Researcher: The target is a FeoA family protein from Thermoanaerobacteraceae.

Target sequence: MDKRPNLCPLTLLKNGSKARIAYFTAGAQAEKRLKALGLAPGKEIVKISGLPFHGPVVVNVNHSQVALGYGLAQRVMVEVLDEGTTGR

Starting binder: SEIEKEAAKAKKEFEALLKETYDRMKKKMNKKQRKKLKKLLKKYRKRFNSVPKKDKREYYEHFKILAKQAIDAVEGGDNPDDLLEIMLVGPEGQ

All structures and binding effects here are predictions, and none of these binders has been made or tested.

What does Glu58→Ile do? That glutamate, in the binder's third helix, rests against target Leu51.

Modeller: Predicted binding is essentially unchanged, so the starting design remains the running best. Isoleucine also lies against Leu51, which suggests that this contact needs no charge.

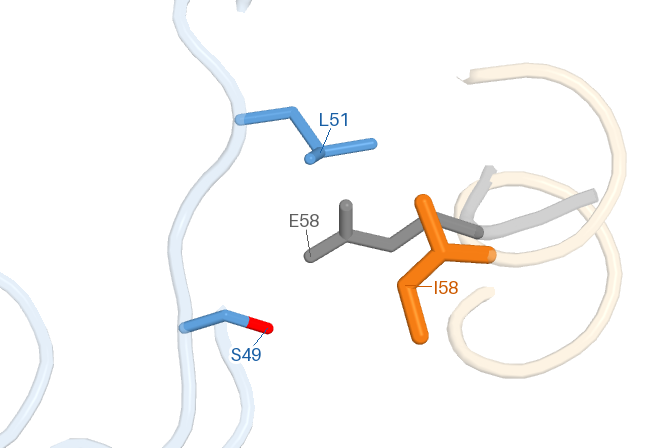
Glu58→Ile beside target Ser49 and Leu51, with the old side chain gray, the new one orange and target residues blue. These views use one predicted model apiece and draw its polar contacts as dashes; the text follows the consensus of the predictions, so the two can differ.

Researcher: Binder Ala70, in the same helix, has no steady contact with the target. What about Ala70→Asp?

Modeller: It is computed to be favorable and becomes the running best. Aspartate forms a salt bridge with target Arg33, replacing one from binder loop residue Asp78, while binder Gln69 gains contacts with target Arg33 and Leu37. A negative charge on the helix may hold the arginine in a better position.

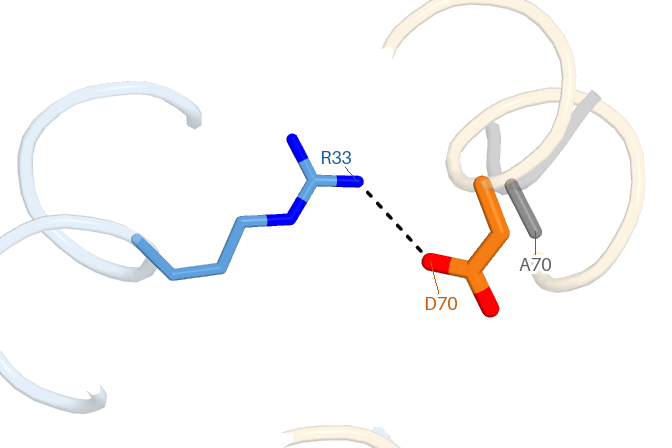
Ala70→Asp with target Arg33.

Researcher: And Leu83→Asp, in the binder's fourth helix? The leucine only grazes target Arg33.

Modeller: That is predicted to be severely damaging. The mutant cannot be placed reliably on the target, so its contacts are unknown. Leucine may support the binder's own helix packing, where burying a charge would be costly.

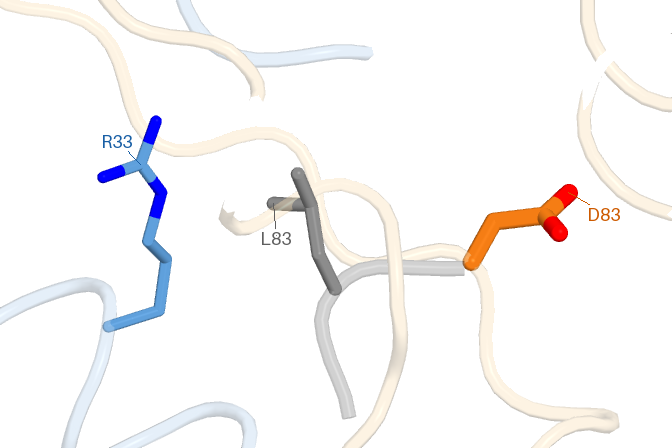
Leu83→Asp overlaid on the earlier design's pose, near target Arg33.

Researcher: Binder Asp70 holds the salt bridge to target Arg33. How does Asp70→Trp fare?

Modeller: The modelled interface deteriorates, and aspartate stays. Tryptophan hardly reaches Arg33, which pairs with binder Asp78 again, and several contacts with target Phe53 disappear. Bulk seems a poor substitute for charge here.

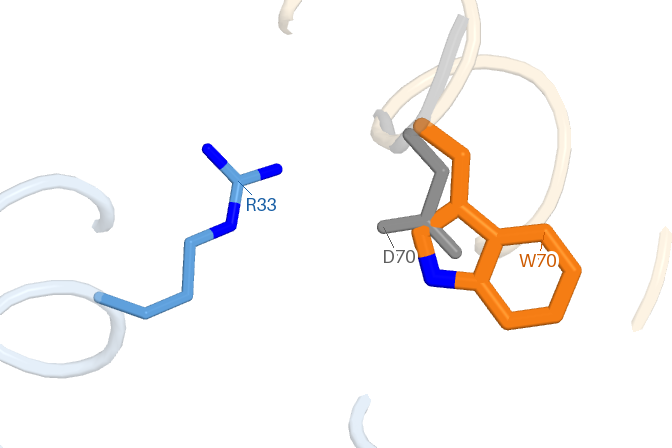
Asp70→Trp with target Arg33.

Researcher: In the third helix, binder Gln69 touches target Leu37, Val66 and Ala67. It hydrogen-bonds to the backbone of Ala67, and through its own backbone to target Arg33. What does Gln69→Met do?

Modeller: It is expected to hurt badly, and no dependable binding arrangement emerges. Methionine is similar in length but lacks the amide, so it probably cannot satisfy the backbone of the target strand.

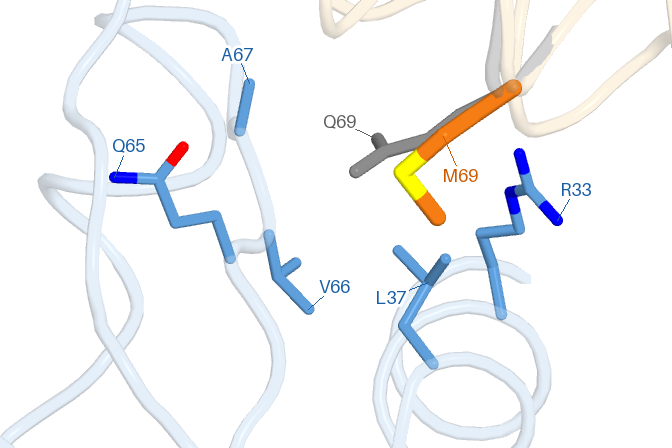
Gln69→Met overlaid on the earlier pose, with target Arg33, Leu37, Val66 and Ala67.

Researcher: What about Ile86→Val? This fourth-helix residue sits against target Gln29, Ala30 and Arg33.

Modeller: The mutation is predicted to strengthen binding, and it joins Asp70 in the running best. Valine keeps those contacts, while binder Leu83 settles against target Arg33 and binder Glu85 against target Gln29. The smaller side chain plausibly lets the two helices sit closer.

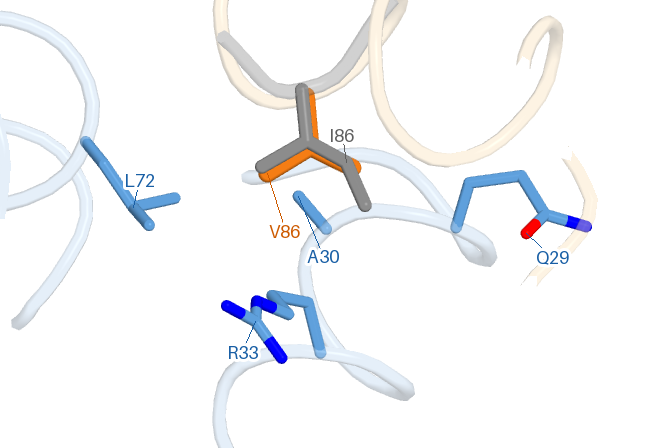
Ile86→Val with target Gln29, Ala30, Arg33 and Leu72.

Researcher: Binder Ile65, in the third helix, covers target strand residues Val58 and Ala67. What happens with Ile65→Tyr?

Modeller: It is computed to be highly unfavorable. The binder's placement becomes uncertain, so I can only infer that a long aromatic side chain fits poorly where the helix lies across the strands.

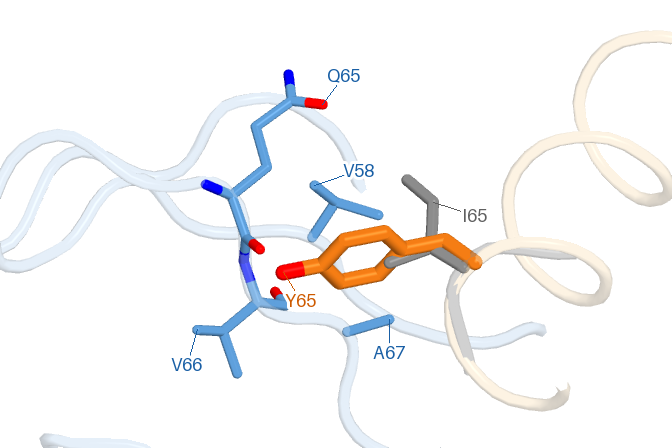
Ile65→Tyr overlaid on the earlier pose, with target Val58, Gln65, Val66 and Ala67.

Researcher: Binder Glu58 now has a salt bridge to target Arg88 as well as its contact with target Leu51. And Glu58→Val?

Modeller: It is predicted to be tolerated, without a clear gain, so glutamate stays. Valine keeps the Leu51 contact and gives up the salt bridge, which apparently contributes little.

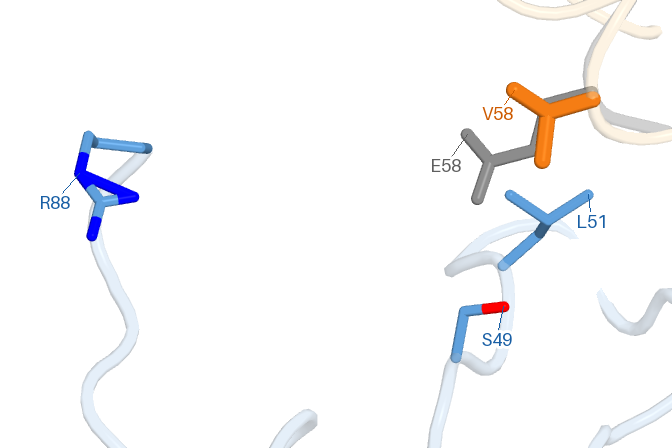
Glu58→Val with target Ser49, Leu51 and Arg88.

Researcher: Binder Gln69 still has both hydrogen bonds and touches target Leu37 and Val66. How about Gln69→Tyr?

Modeller: The modelled interface deteriorates sharply, leaving no trustworthy pose. Tyrosine can form hydrogen bonds, but its rigid ring probably puts the hydroxyl in the wrong place to stand in for the amide.

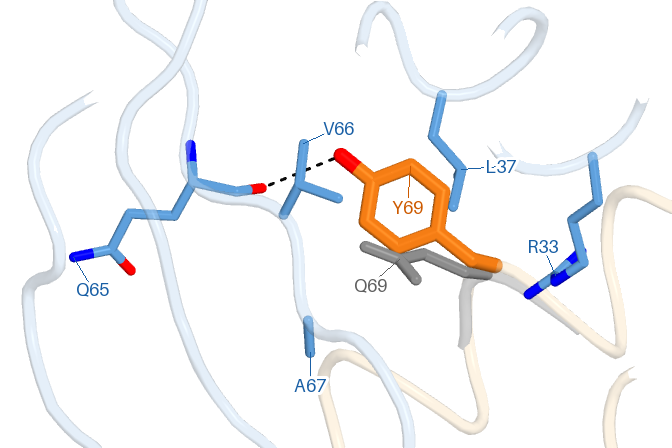
Gln69→Tyr with target Arg33, Leu37, Val66 and Ala67.

Researcher: Earlier in that helix, binder Tyr59 lies against the target loop at Leu51, Gly55 and Pro56. What does Tyr59→Asp do?

Modeller: It is predicted to weaken binding. Aspartate only skims those residues, and binder Pro52 loses target Phe53, although some contacts appear elsewhere. This largely nonpolar patch likely suits a broad ring better than a short, charged group.

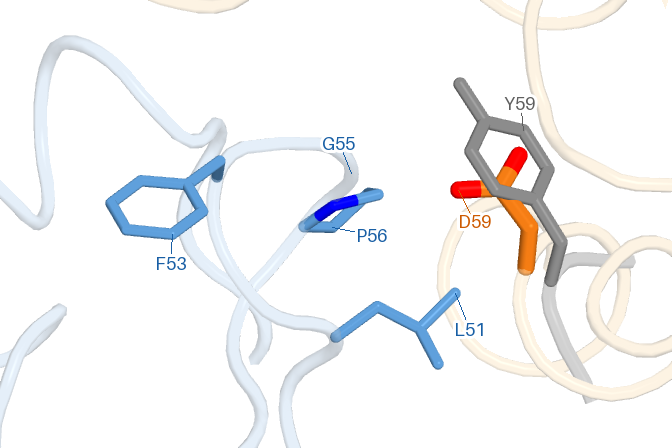
Tyr59→Asp with target Leu51, Phe53, Gly55 and Pro56.

Researcher: And Gln69→Leu, replacing the glutamine that touches target Leu37 and Val66 and bonds to the backbone of target Ala67?

Modeller: Leucine is expected to hurt greatly, and the binder's position is again unresolved. Together with methionine and tyrosine, this suggests that nonpolar contact cannot replace glutamine's hydrogen bonding to the strand.

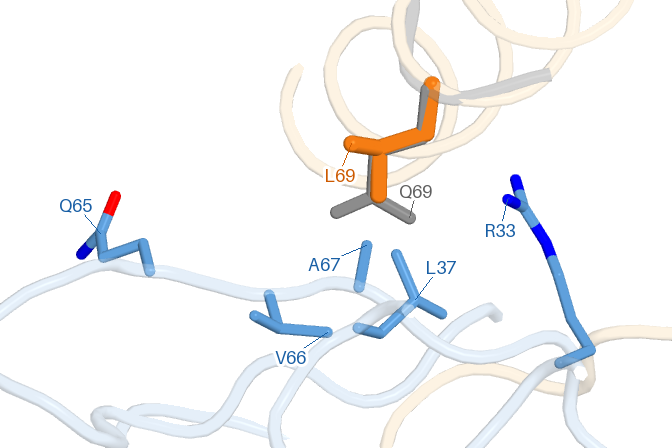
Gln69→Leu overlaid on the earlier pose, with target Arg33, Leu37, Val66 and Ala67.

Researcher: Binder Val86 meets target Gln29, Ala30 and Arg33. What comes of Val86→Met?

Modeller: It is predicted to be very damaging, so valine stays. Methionine reaches target Leu72 but leaves Gln29, and binder Leu83 and Glu85 lose their packing on the target helix. The longer side chain may prop the helices apart, consistent with valine outdoing isoleucine.

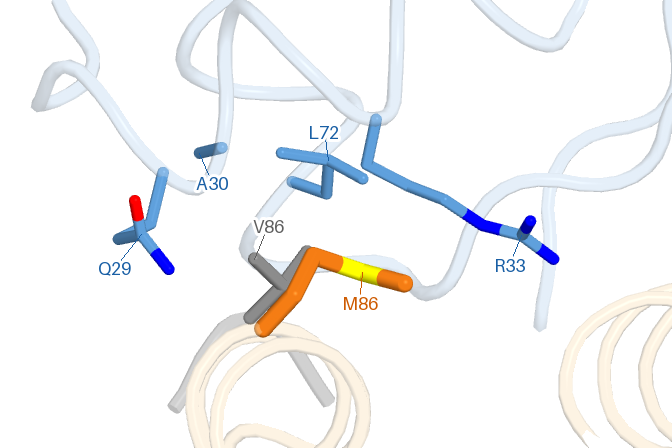
Val86→Met with target Gln29, Ala30, Arg33 and Leu72.

Researcher: Binder His62, in the third helix, contacts target Ser49, Pro56 and Val58, hydrogen-bonding to the serine and to the proline's backbone. What about His62→Ala?

Modeller: The modelled interface improves, making this mutant the running best. Alanine keeps only the Pro56 contact, while binder Asp55 gains target Leu51 and binder Pro52 loses target Phe53. The contacts alone do not explain the gain. Perhaps histidine crowds the site, or its hydrogen bonds fail to repay the cost of shedding water.

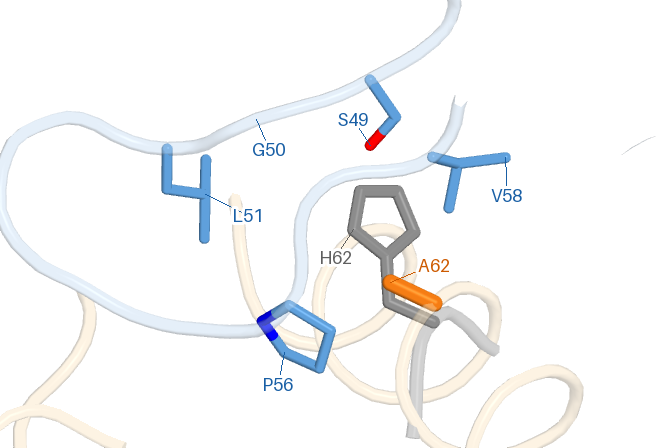
His62→Ala with target Ser49, Gly50, Leu51, Pro56 and Val58.

Researcher: With binder Ala62 touching just target Pro56, what does Ala62→Leu do?

Modeller: That is computed to be strongly unfavorable, and alanine is kept. Leucine adds contacts with target Ser49, Gly50 and Leu51, but binder Gln69 loses target Arg33 and Val66, and binder Val86 loses target Ala30. Bulk here seems to disturb the fit farther along the interface.

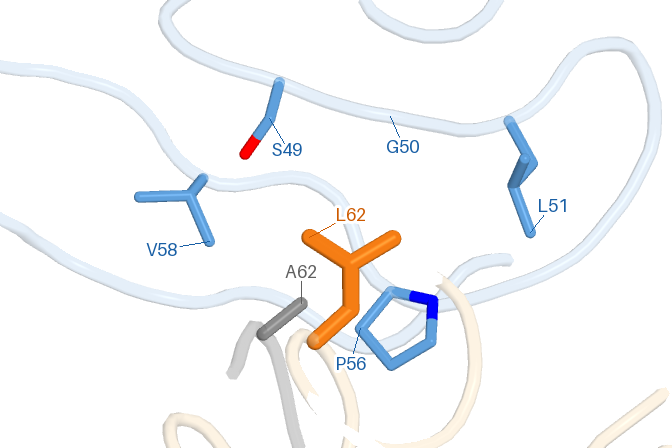
Ala62→Leu with target Ser49, Gly50, Leu51, Pro56 and Val58.

Researcher: Binder Ala73, late in the third helix, just brushes target Arg33. How does Ala73→Ile fare?

Modeller: It is predicted to weaken binding substantially. Isoleucine finds no steady target contact and the binder shifts, losing the salt bridge from its Asp70 to target Arg33 and the contacts of its Asp82 and Glu85 with target Gln29. There may be too little room for a branched side chain in the previous arrangement.

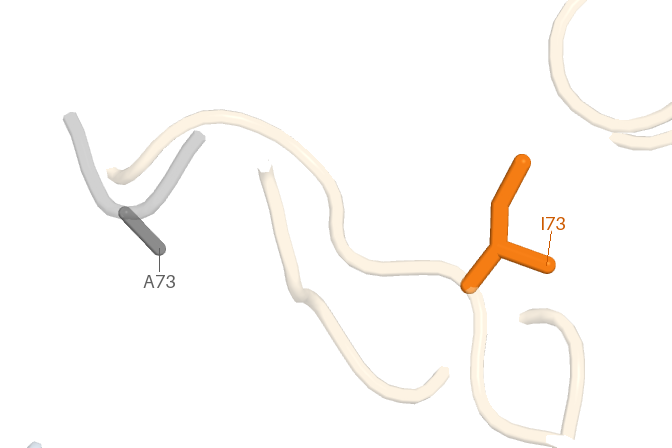
Ala73→Ile with the old binder overlaid on the new pose and no target residue close enough to draw.

Researcher: What about Asp82→Ser? That fourth-helix aspartate leans on target Gln29.

Modeller: The computed effect is about neutral, and the running best stands. Serine scarcely meets Gln29, so this contact is probably dispensable.

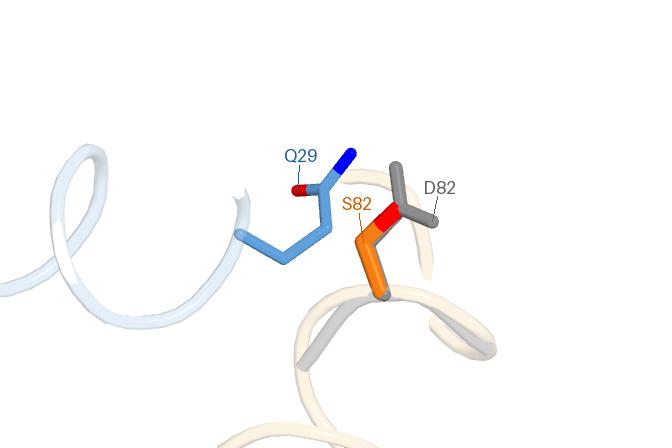
Asp82→Ser with target Gln29.

Researcher: Binder loop residue Asp78 now makes only glancing contact with target Arg33. And Asp78→Leu?

Modeller: It is expected neither to help nor to hurt, and is not carried forward. Leucine is similarly marginal to Arg33. Binder Asp82 gains a hydrogen bond to target Gln29 and binder Val89 meets target Leu72, without evident benefit. With binder Asp70 pairing with the arginine, the loop's charge appears unnecessary.

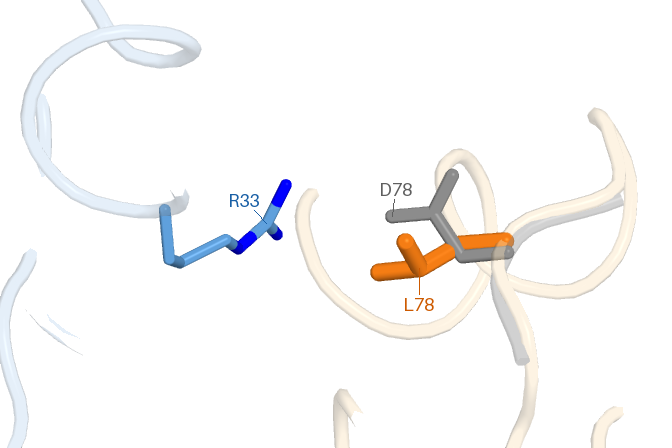
Asp78→Leu with target Arg33.

Researcher: Binder Ile65 currently rests on the target's Val58, Gln65 and Ala67. What does Ile65→Trp do?

Modeller: The modelled interface deteriorates markedly. Tryptophan contacts target Gln65, Val66 and Ala67 and hydrogen-bonds to that glutamine's backbone, but it leaves target Val58, and binder Gln69 loses target Leu37. As with tyrosine, a large ring probably fits these strands less well than a compact aliphatic group.

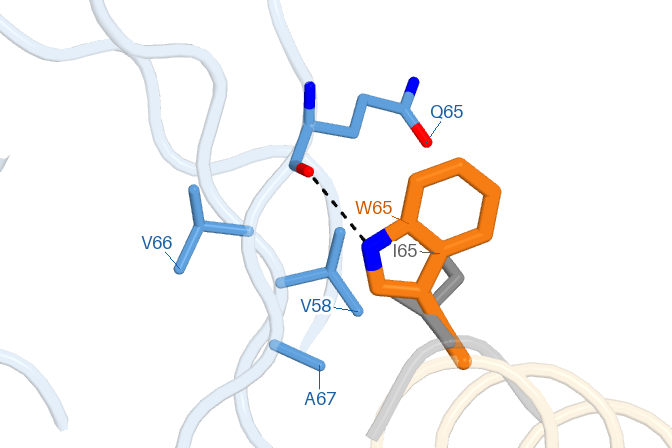
Ile65→Trp with target Val58, Gln65, Val66 and Ala67.

Researcher: Which design is best overall?

Modeller: The one carrying His62→Ala + Ala70→Asp + Ile86→Val. It is predicted to bind far better than the starting design, and its interface is modelled with confidence.

Final sequence: SEIEKEAAKAKKEFEALLKETYDRMKKKMNKKQRKKLKKLLKKYRKRFNSVPKKDKREYYEAFKILAKQDIDAVEGGDNPDDLLEVMLVGPEGQ

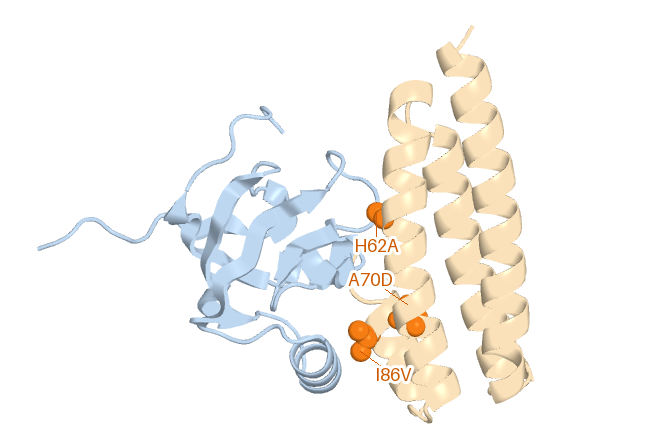
The final complex, with the target pale blue, the binder pale orange and side chains that differ from the start as orange spheres.

Researcher: What does this target want from a binder?

Modeller: The predictions favor a third helix that lies closely across the target's strands and adjoining loop. On the binder, that means glutamine at 69 to hydrogen-bond with the backbone of target Ala67, isoleucine at 65 over target Val58, and tyrosine at 59 against target Leu51, Gly55 and Pro56. Binder Leu66 also lies in this interface, though no mutation probes it.

Against the target helix, they favor aspartate at binder position 70 to pair with target Arg33, a compact valine at binder position 86, and retaining binder Leu83. Alanine is preferred at binder positions 62 and 73, apparently to allow a close approach, while 58, 78 and 82 tolerate the replacements considered.

The predictions argue against aromatic rings at binder position 65, larger side chains at 62, 73 or 86, aspartate at 59 or 83, and giving up the amide at 69 or the charge at 70. They favor preserving the fit of both binder helices over adding contacts at any one position.